Designing a nanobody against the ribonuclease P protein

The target is the protein component of bacterial ribonuclease P, the enzyme that trims the 5′ end of precursor tRNAs. The site combines an exposed strand, nearby helices and a loop near the N-terminus, and it is rich in arginine and lysine.

Target sequence: MIHVGERVRYFFRKENRVKRRADFLDAYAHGKSYRRRGVHVFIRERESPDLPTRLGITVTRKVGRAVVRNRLKRVVREVFRLALPRLKSGFTVIVNVGPAATQMTFHELQAELHSVWTQARIWKDDDSAEN

Starting nanobody sequence: EVQLQASGGGLVQAGGSLRLSCAASGSFNSIDETAWYRQSPGKERELVAKSEDGETSYADSVKGRFTISNDAAKNTVDLQMNSLKPEDTAVYYCNADFEVDFGEVLFSMEVWGQGTQVTVSS

Residues are numbered sequentially along each chain, without an antibody numbering scheme. Every structure and every effect on binding described here comes from computational prediction, and none is measured.

In the starting design, the nanobody's CDR3 runs along the target strand from I57 to R61, pairing with it through backbone hydrogen bonds. Binder F102 and F107 lie against the target helix carrying R21, F24 and L25, while acidic binder residues face the target's R61, R69, K73, R74 and R77. Each design is built from the best one so far, called the reference, and compared with it.

What does D32->W + V100->D do? The design ranks worse, so the starting nanobody remains the reference. In CDR1, D32 forms salt bridges with the target's K73 and R74. Tryptophan rests against the same residues but cannot pair with their charges. In CDR3, V100 only grazes target R21, whereas aspartate forms a salt bridge with it. Elsewhere, binder E33 gains a salt bridge to target R77 and binder S108 loses its hydrogen bond there. The new pairings apparently do not make up for those lost.

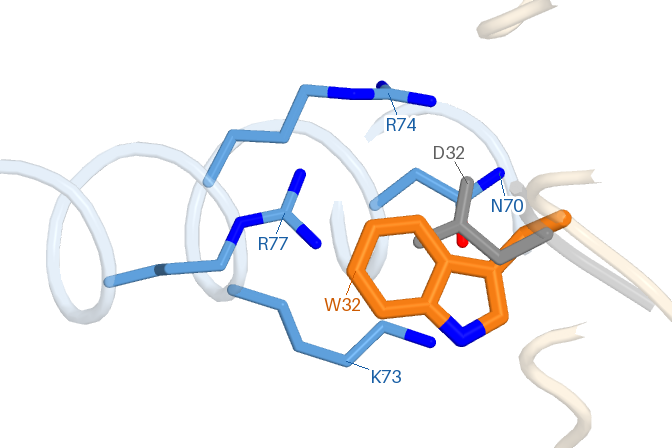
D32->W is shown beside target N70, K73, R74 and R77, with the old side chain gray, the new one orange and the target's residues blue. Here and below, any dashes link polar atoms that lie close in one sampled model; the text follows the consensus of the predictions, so the two can differ.

How does E99->K + F102->Y fare in CDR3? It ranks far worse, and the prediction cannot place the nanobody reliably. In the reference, E99 forms salt bridges with target R69 and K73, and F102 touches target R21 and L25. Putting lysine between positive side chains seems a likelier problem than adding a hydroxyl to the ring, but the two are not tested apart.

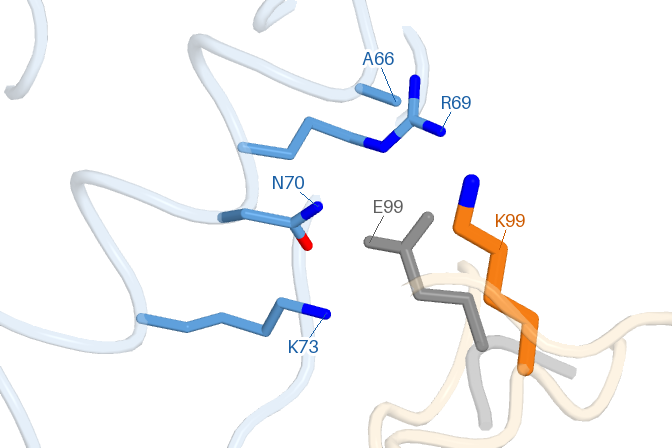
E99->K is shown with target A66, R69, N70 and K73.

What follows from E104->D + S108->D, both in CDR3? This design is expected to be a stronger binder and becomes the reference. Position 104 keeps its backbone hydrogen bond to target R61 with either side chain. S108 pairs with the backbone of target I57 and hydrogen bonds to R77. Aspartate preserves that backbone pairing and forms salt bridges with the target's R17, K73 and R77. A short acid amid this positive cluster is a plausible source of the gain, though a contribution from D104 cannot be excluded.

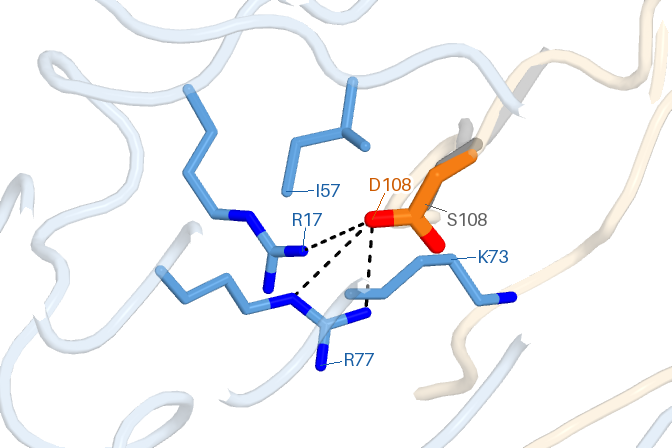
S108->D is shown among target R17, I57, K73 and R77.

And L106->Y + F107->L, in the stretch lying along the target strand? The design ranks better, and both substitutions are carried forward. Like leucine, Y106 pairs with the backbone of target V59 and leans on R61 and R69, but it adds a hydrogen bond to R61. Aromatic rings often sit well against arginine. F107 touches target R21, F24, L25 and T58, of which the smaller leucine keeps only F24. The nanobody also shifts: its E44 gains a salt bridge with target R13, while its D32 loses one with K73 and its D104 lets go of R61. The gain may therefore reflect the new position as well as the tyrosine.

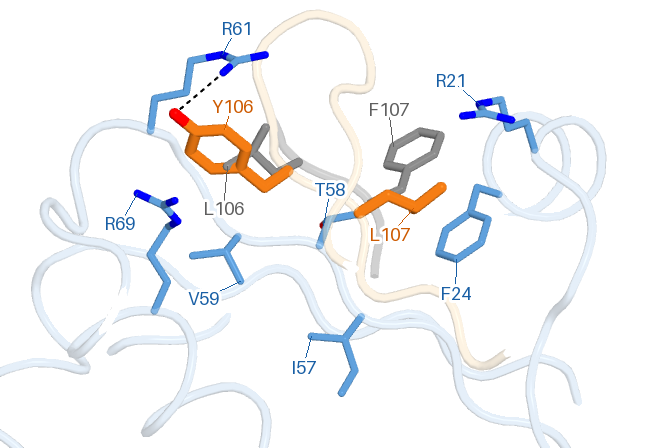
L106->Y and F107->L are shown with target R21, F24, V59, R61 and R69.

What about E99->W + D108->K? The result ranks far worse, with no dependable bound arrangement to inspect. In the reference, E99 pairs with target R69 and K73, and D108 with target R17 and R77. One acid becomes bulky and neutral and the other positive, which probably replaces attraction with crowding and repulsion.

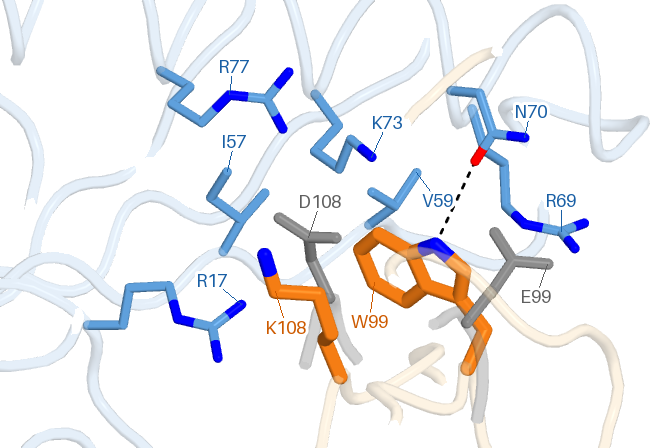
E99->W and D108->K are shown with target R17, R69, K73 and R77.

How does the nanobody respond to V105->T + Y106->N? It is expected to be a far weaker binder, and its placement becomes uncertain. In the reference, V105 lies against target T58 and V59, and Y106 covers target R61 and R69. Threonine is shaped like valine but more polar, and asparagine lacks tyrosine's broad ring. Losing nonpolar surface may loosen the strand pairing, although there are no new contacts to confirm this.

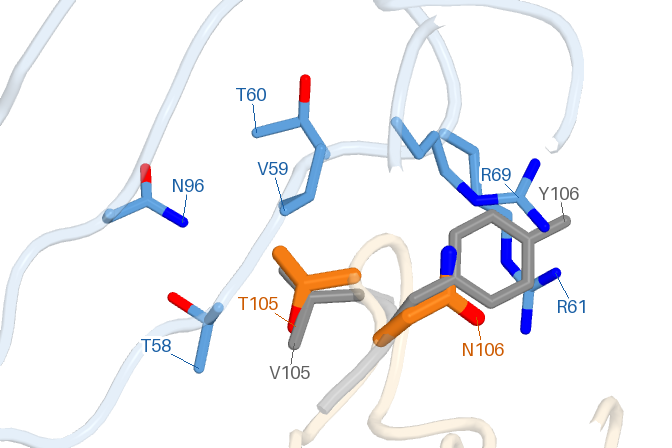
V105->T and Y106->N are shown with target T58, V59, T60, R61 and R69.

Where does D32->E + F98->L land? It ranks far worse than the reference. D32 now pairs with target R74 and R77, and the longer glutamate pairs with K73 and R77 instead. Position 98 in CDR3 has no lasting target contact as either residue. The nanobody moves, and its E33 and E44 lose salt bridges to target R77 and R13, although its D108 gains one with K73. The direct contacts do not explain so large a drop; F98 might support the shape of the loop.

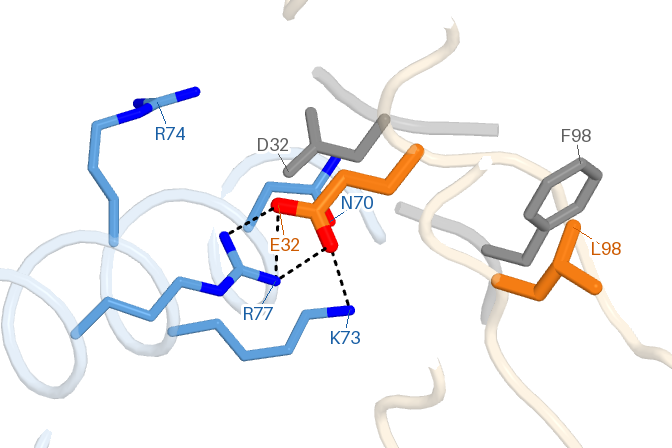
D32->E and F98->L are shown with target N70, K73, R74 and R77.

What happens with D108->T + E110->H? This design also ranks far worse. Threonine keeps the backbone bond to target I57 but gives up aspartate's salt bridges with R17 and R77. Near the end of CDR3, histidine touches target K14 and R17, trading E110's salt bridge with R17 for a hydrogen bond. Binder E33 picks up R17, but removing both acids probably leaves this basic patch poorly compensated.

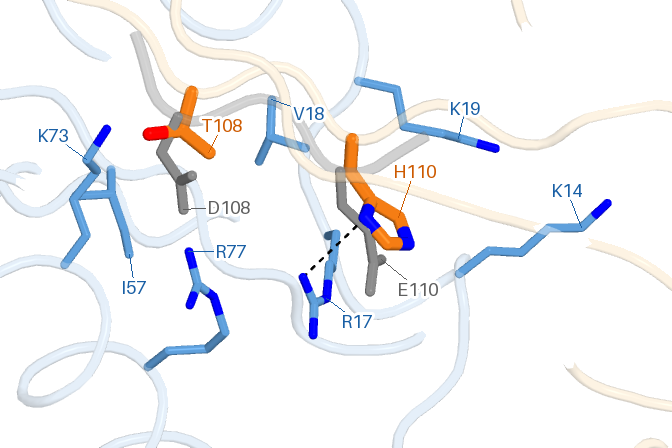
D108->T and E110->H are shown with target K14, R17, I57, K73 and R77.

What is the effect of D97->I + V105->I? A far weaker binder is expected, and the prediction settles on no reliable placement. In the reference, D97 in CDR3 forms salt bridges with target R17 and R77, which isoleucine cannot do. The other substitution adds bulk beside target T58 and V59. Either could contribute.

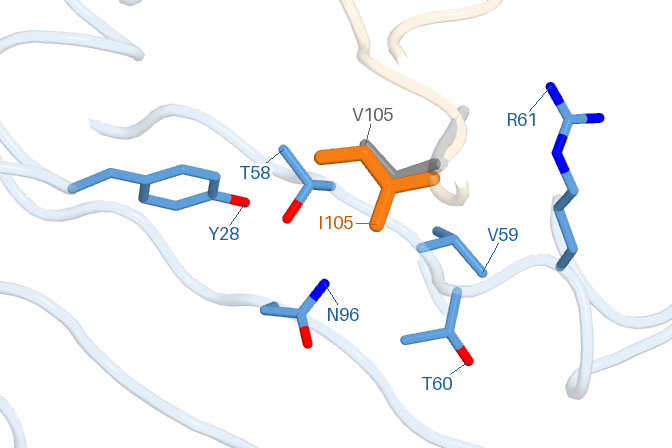
V105->I is shown with target Y28, T58, V59, T60 and R61.

How does F102->L + Y106->L compare? It ranks worse. F102 spans target R21, F24 and L25, whereas leucine reaches only L25. Returning position 106 to leucine keeps the backbone pairing with target V59 but removes the hydrogen bond to R61, and binder G103 loses its own bond to R61 too. Both rings appear useful, though their contributions cannot be separated.

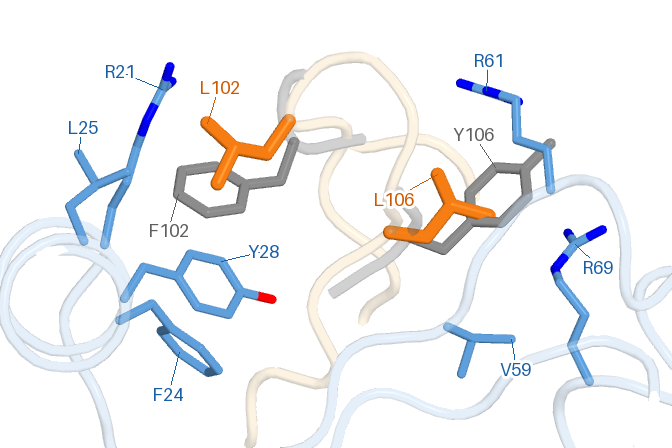
F102->L and Y106->L are shown with target R21, F24, L25, V59, R61 and R69.

What comes of E52->Y + L107->W? The design ranks better and is the new reference. In CDR2, E52 by now only rests against target R74, without its original salt bridge, and tyrosine keeps that contact. L107 touches only target F24, while tryptophan extends across K19, R20, R21 and F24. Its broad ring suits both the phenylalanine and the hydrocarbon stems of the basic residues. Binder D108 also gains a backbone hydrogen bond to target R17. The wider coverage is the likelier explanation, but Y52 may share the credit.

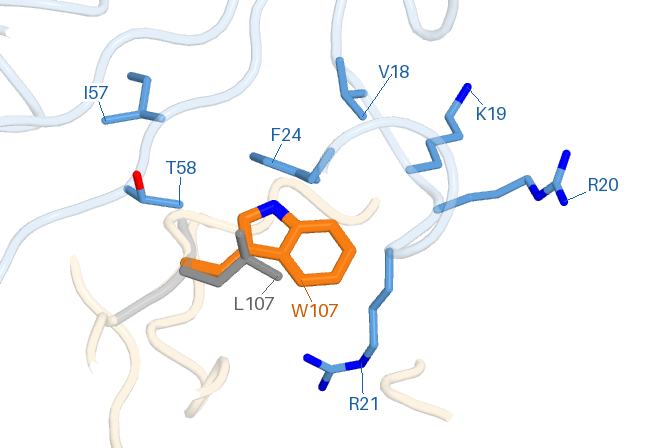
L107->W is shown with target K19, R20, R21 and F24.

What does D101->L + M109->E bring to CDR3? It ranks far worse. D101 forms a salt bridge with target R61 and a backbone hydrogen bond to R21; leucine merely touches R61. M109 has no persistent contact in the reference, and glutamate there gains a salt bridge with target R21. Yet the nanobody shifts, and its D32 loses hold of target N70 and R74. This suggests that where an acid sits matters, since the overall charge is unchanged.

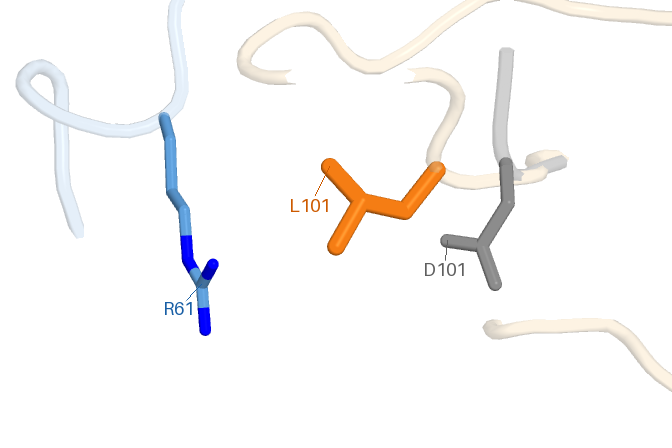
D101->L is shown beside target R61.

How does D97->I + W107->L turn out? It is expected to be a far weaker binder. I97 touches target R17 but loses aspartate's salt bridges to R17 and R77, and L107 retreats to target F24 alone. The nanobody moves, and its D32 no longer pairs with target R74. Both designs containing I97 fare very poorly, which points to a need for the acid, although each carries another substitution.

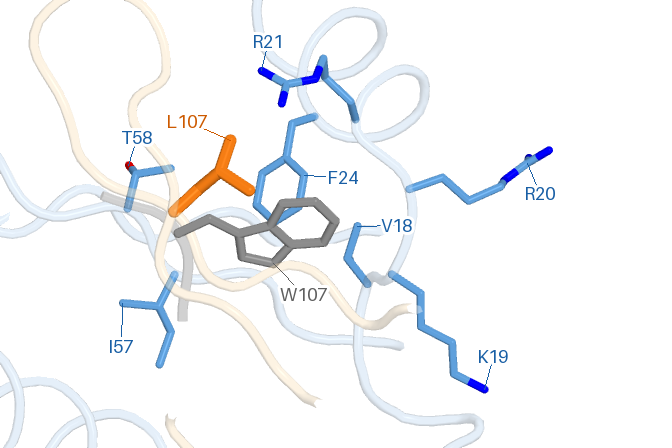
W107->L is shown with target K19, R20, R21 and F24.

And D101->L + W107->L together? This design ranks far worse as well. The salt bridge to target R61 goes, along with tryptophan's coverage of K19, R20 and R21. As the nanobody shifts, its D32 and E33 lose salt bridges to target R74 and R77, despite gains elsewhere. L101 now accompanies a large drop with either partner substitution, suggesting that R61 needs a charged partner.

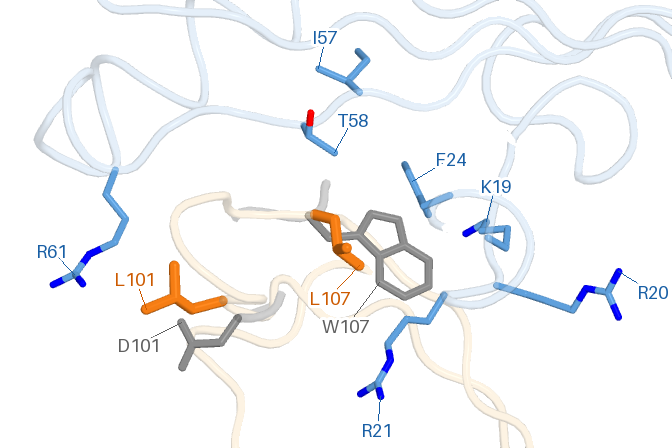
D101->L and W107->L are shown with target K19, R20, R21, F24 and R61.

What results from E55->I + V105->I? The design ranks worse, and the reference stands. Position 55 in CDR2 makes no sustained target contact before or after. V105 touches target T58, V59 and T60; isoleucine reaches Y28 but loses V59, and binder D101 loses its backbone bond to target R21. Extra bulk may disturb the fit, or the lost negative charge may matter at a distance.

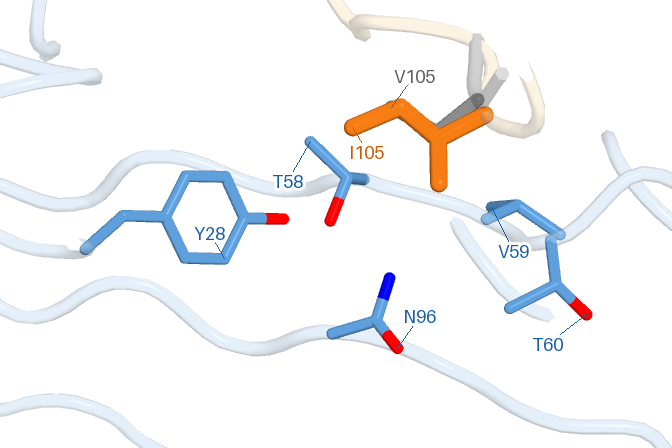
V105->I is shown with target Y28, T58, V59 and T60.

The best design overall carries E52->Y + E104->D + L106->Y + F107->W + S108->D relative to the start. It ranks far better than the starting nanobody, and its predicted interface is moderately confident.

Final nanobody sequence: EVQLQASGGGLVQAGGSLRLSCAASGSFNSIDETAWYRQSPGKERELVAKSYDGETSYADSVKGRFTISNDAAKNTVDLQMNSLKPEDTAVYYCNADFEVDFGDVYWDMEVWGQGTQVTVSS

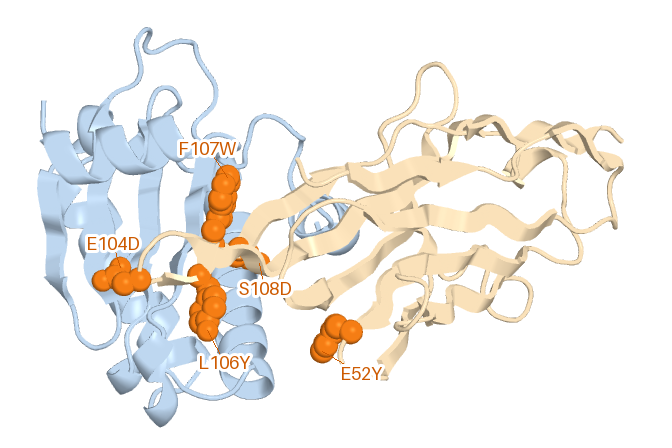
The whole final complex is shown with the target pale blue, the binder pale orange and the side chains that differ from the start as orange spheres.

For this target, the predictions favor a CDR3 that pairs with the backbone of target I57 and V59 and sets acids against the surrounding positive charges. Binder D97 and D108 meet target R17 and R77, E99 meets R69 and K73, and D101 meets R61, with support from D32 and E110. They also favor aromatic rings: binder F102 and W107 around target R21 and F24, and Y106 against R61 and R69. A compact valine suits binder position 105.

The predictions argue against making those acids neutral or positive, shrinking the rings in the final design, or assuming that a residue without target contacts is free to change. Because substitutions come in pairs, these preferences are inferences from the pattern across designs.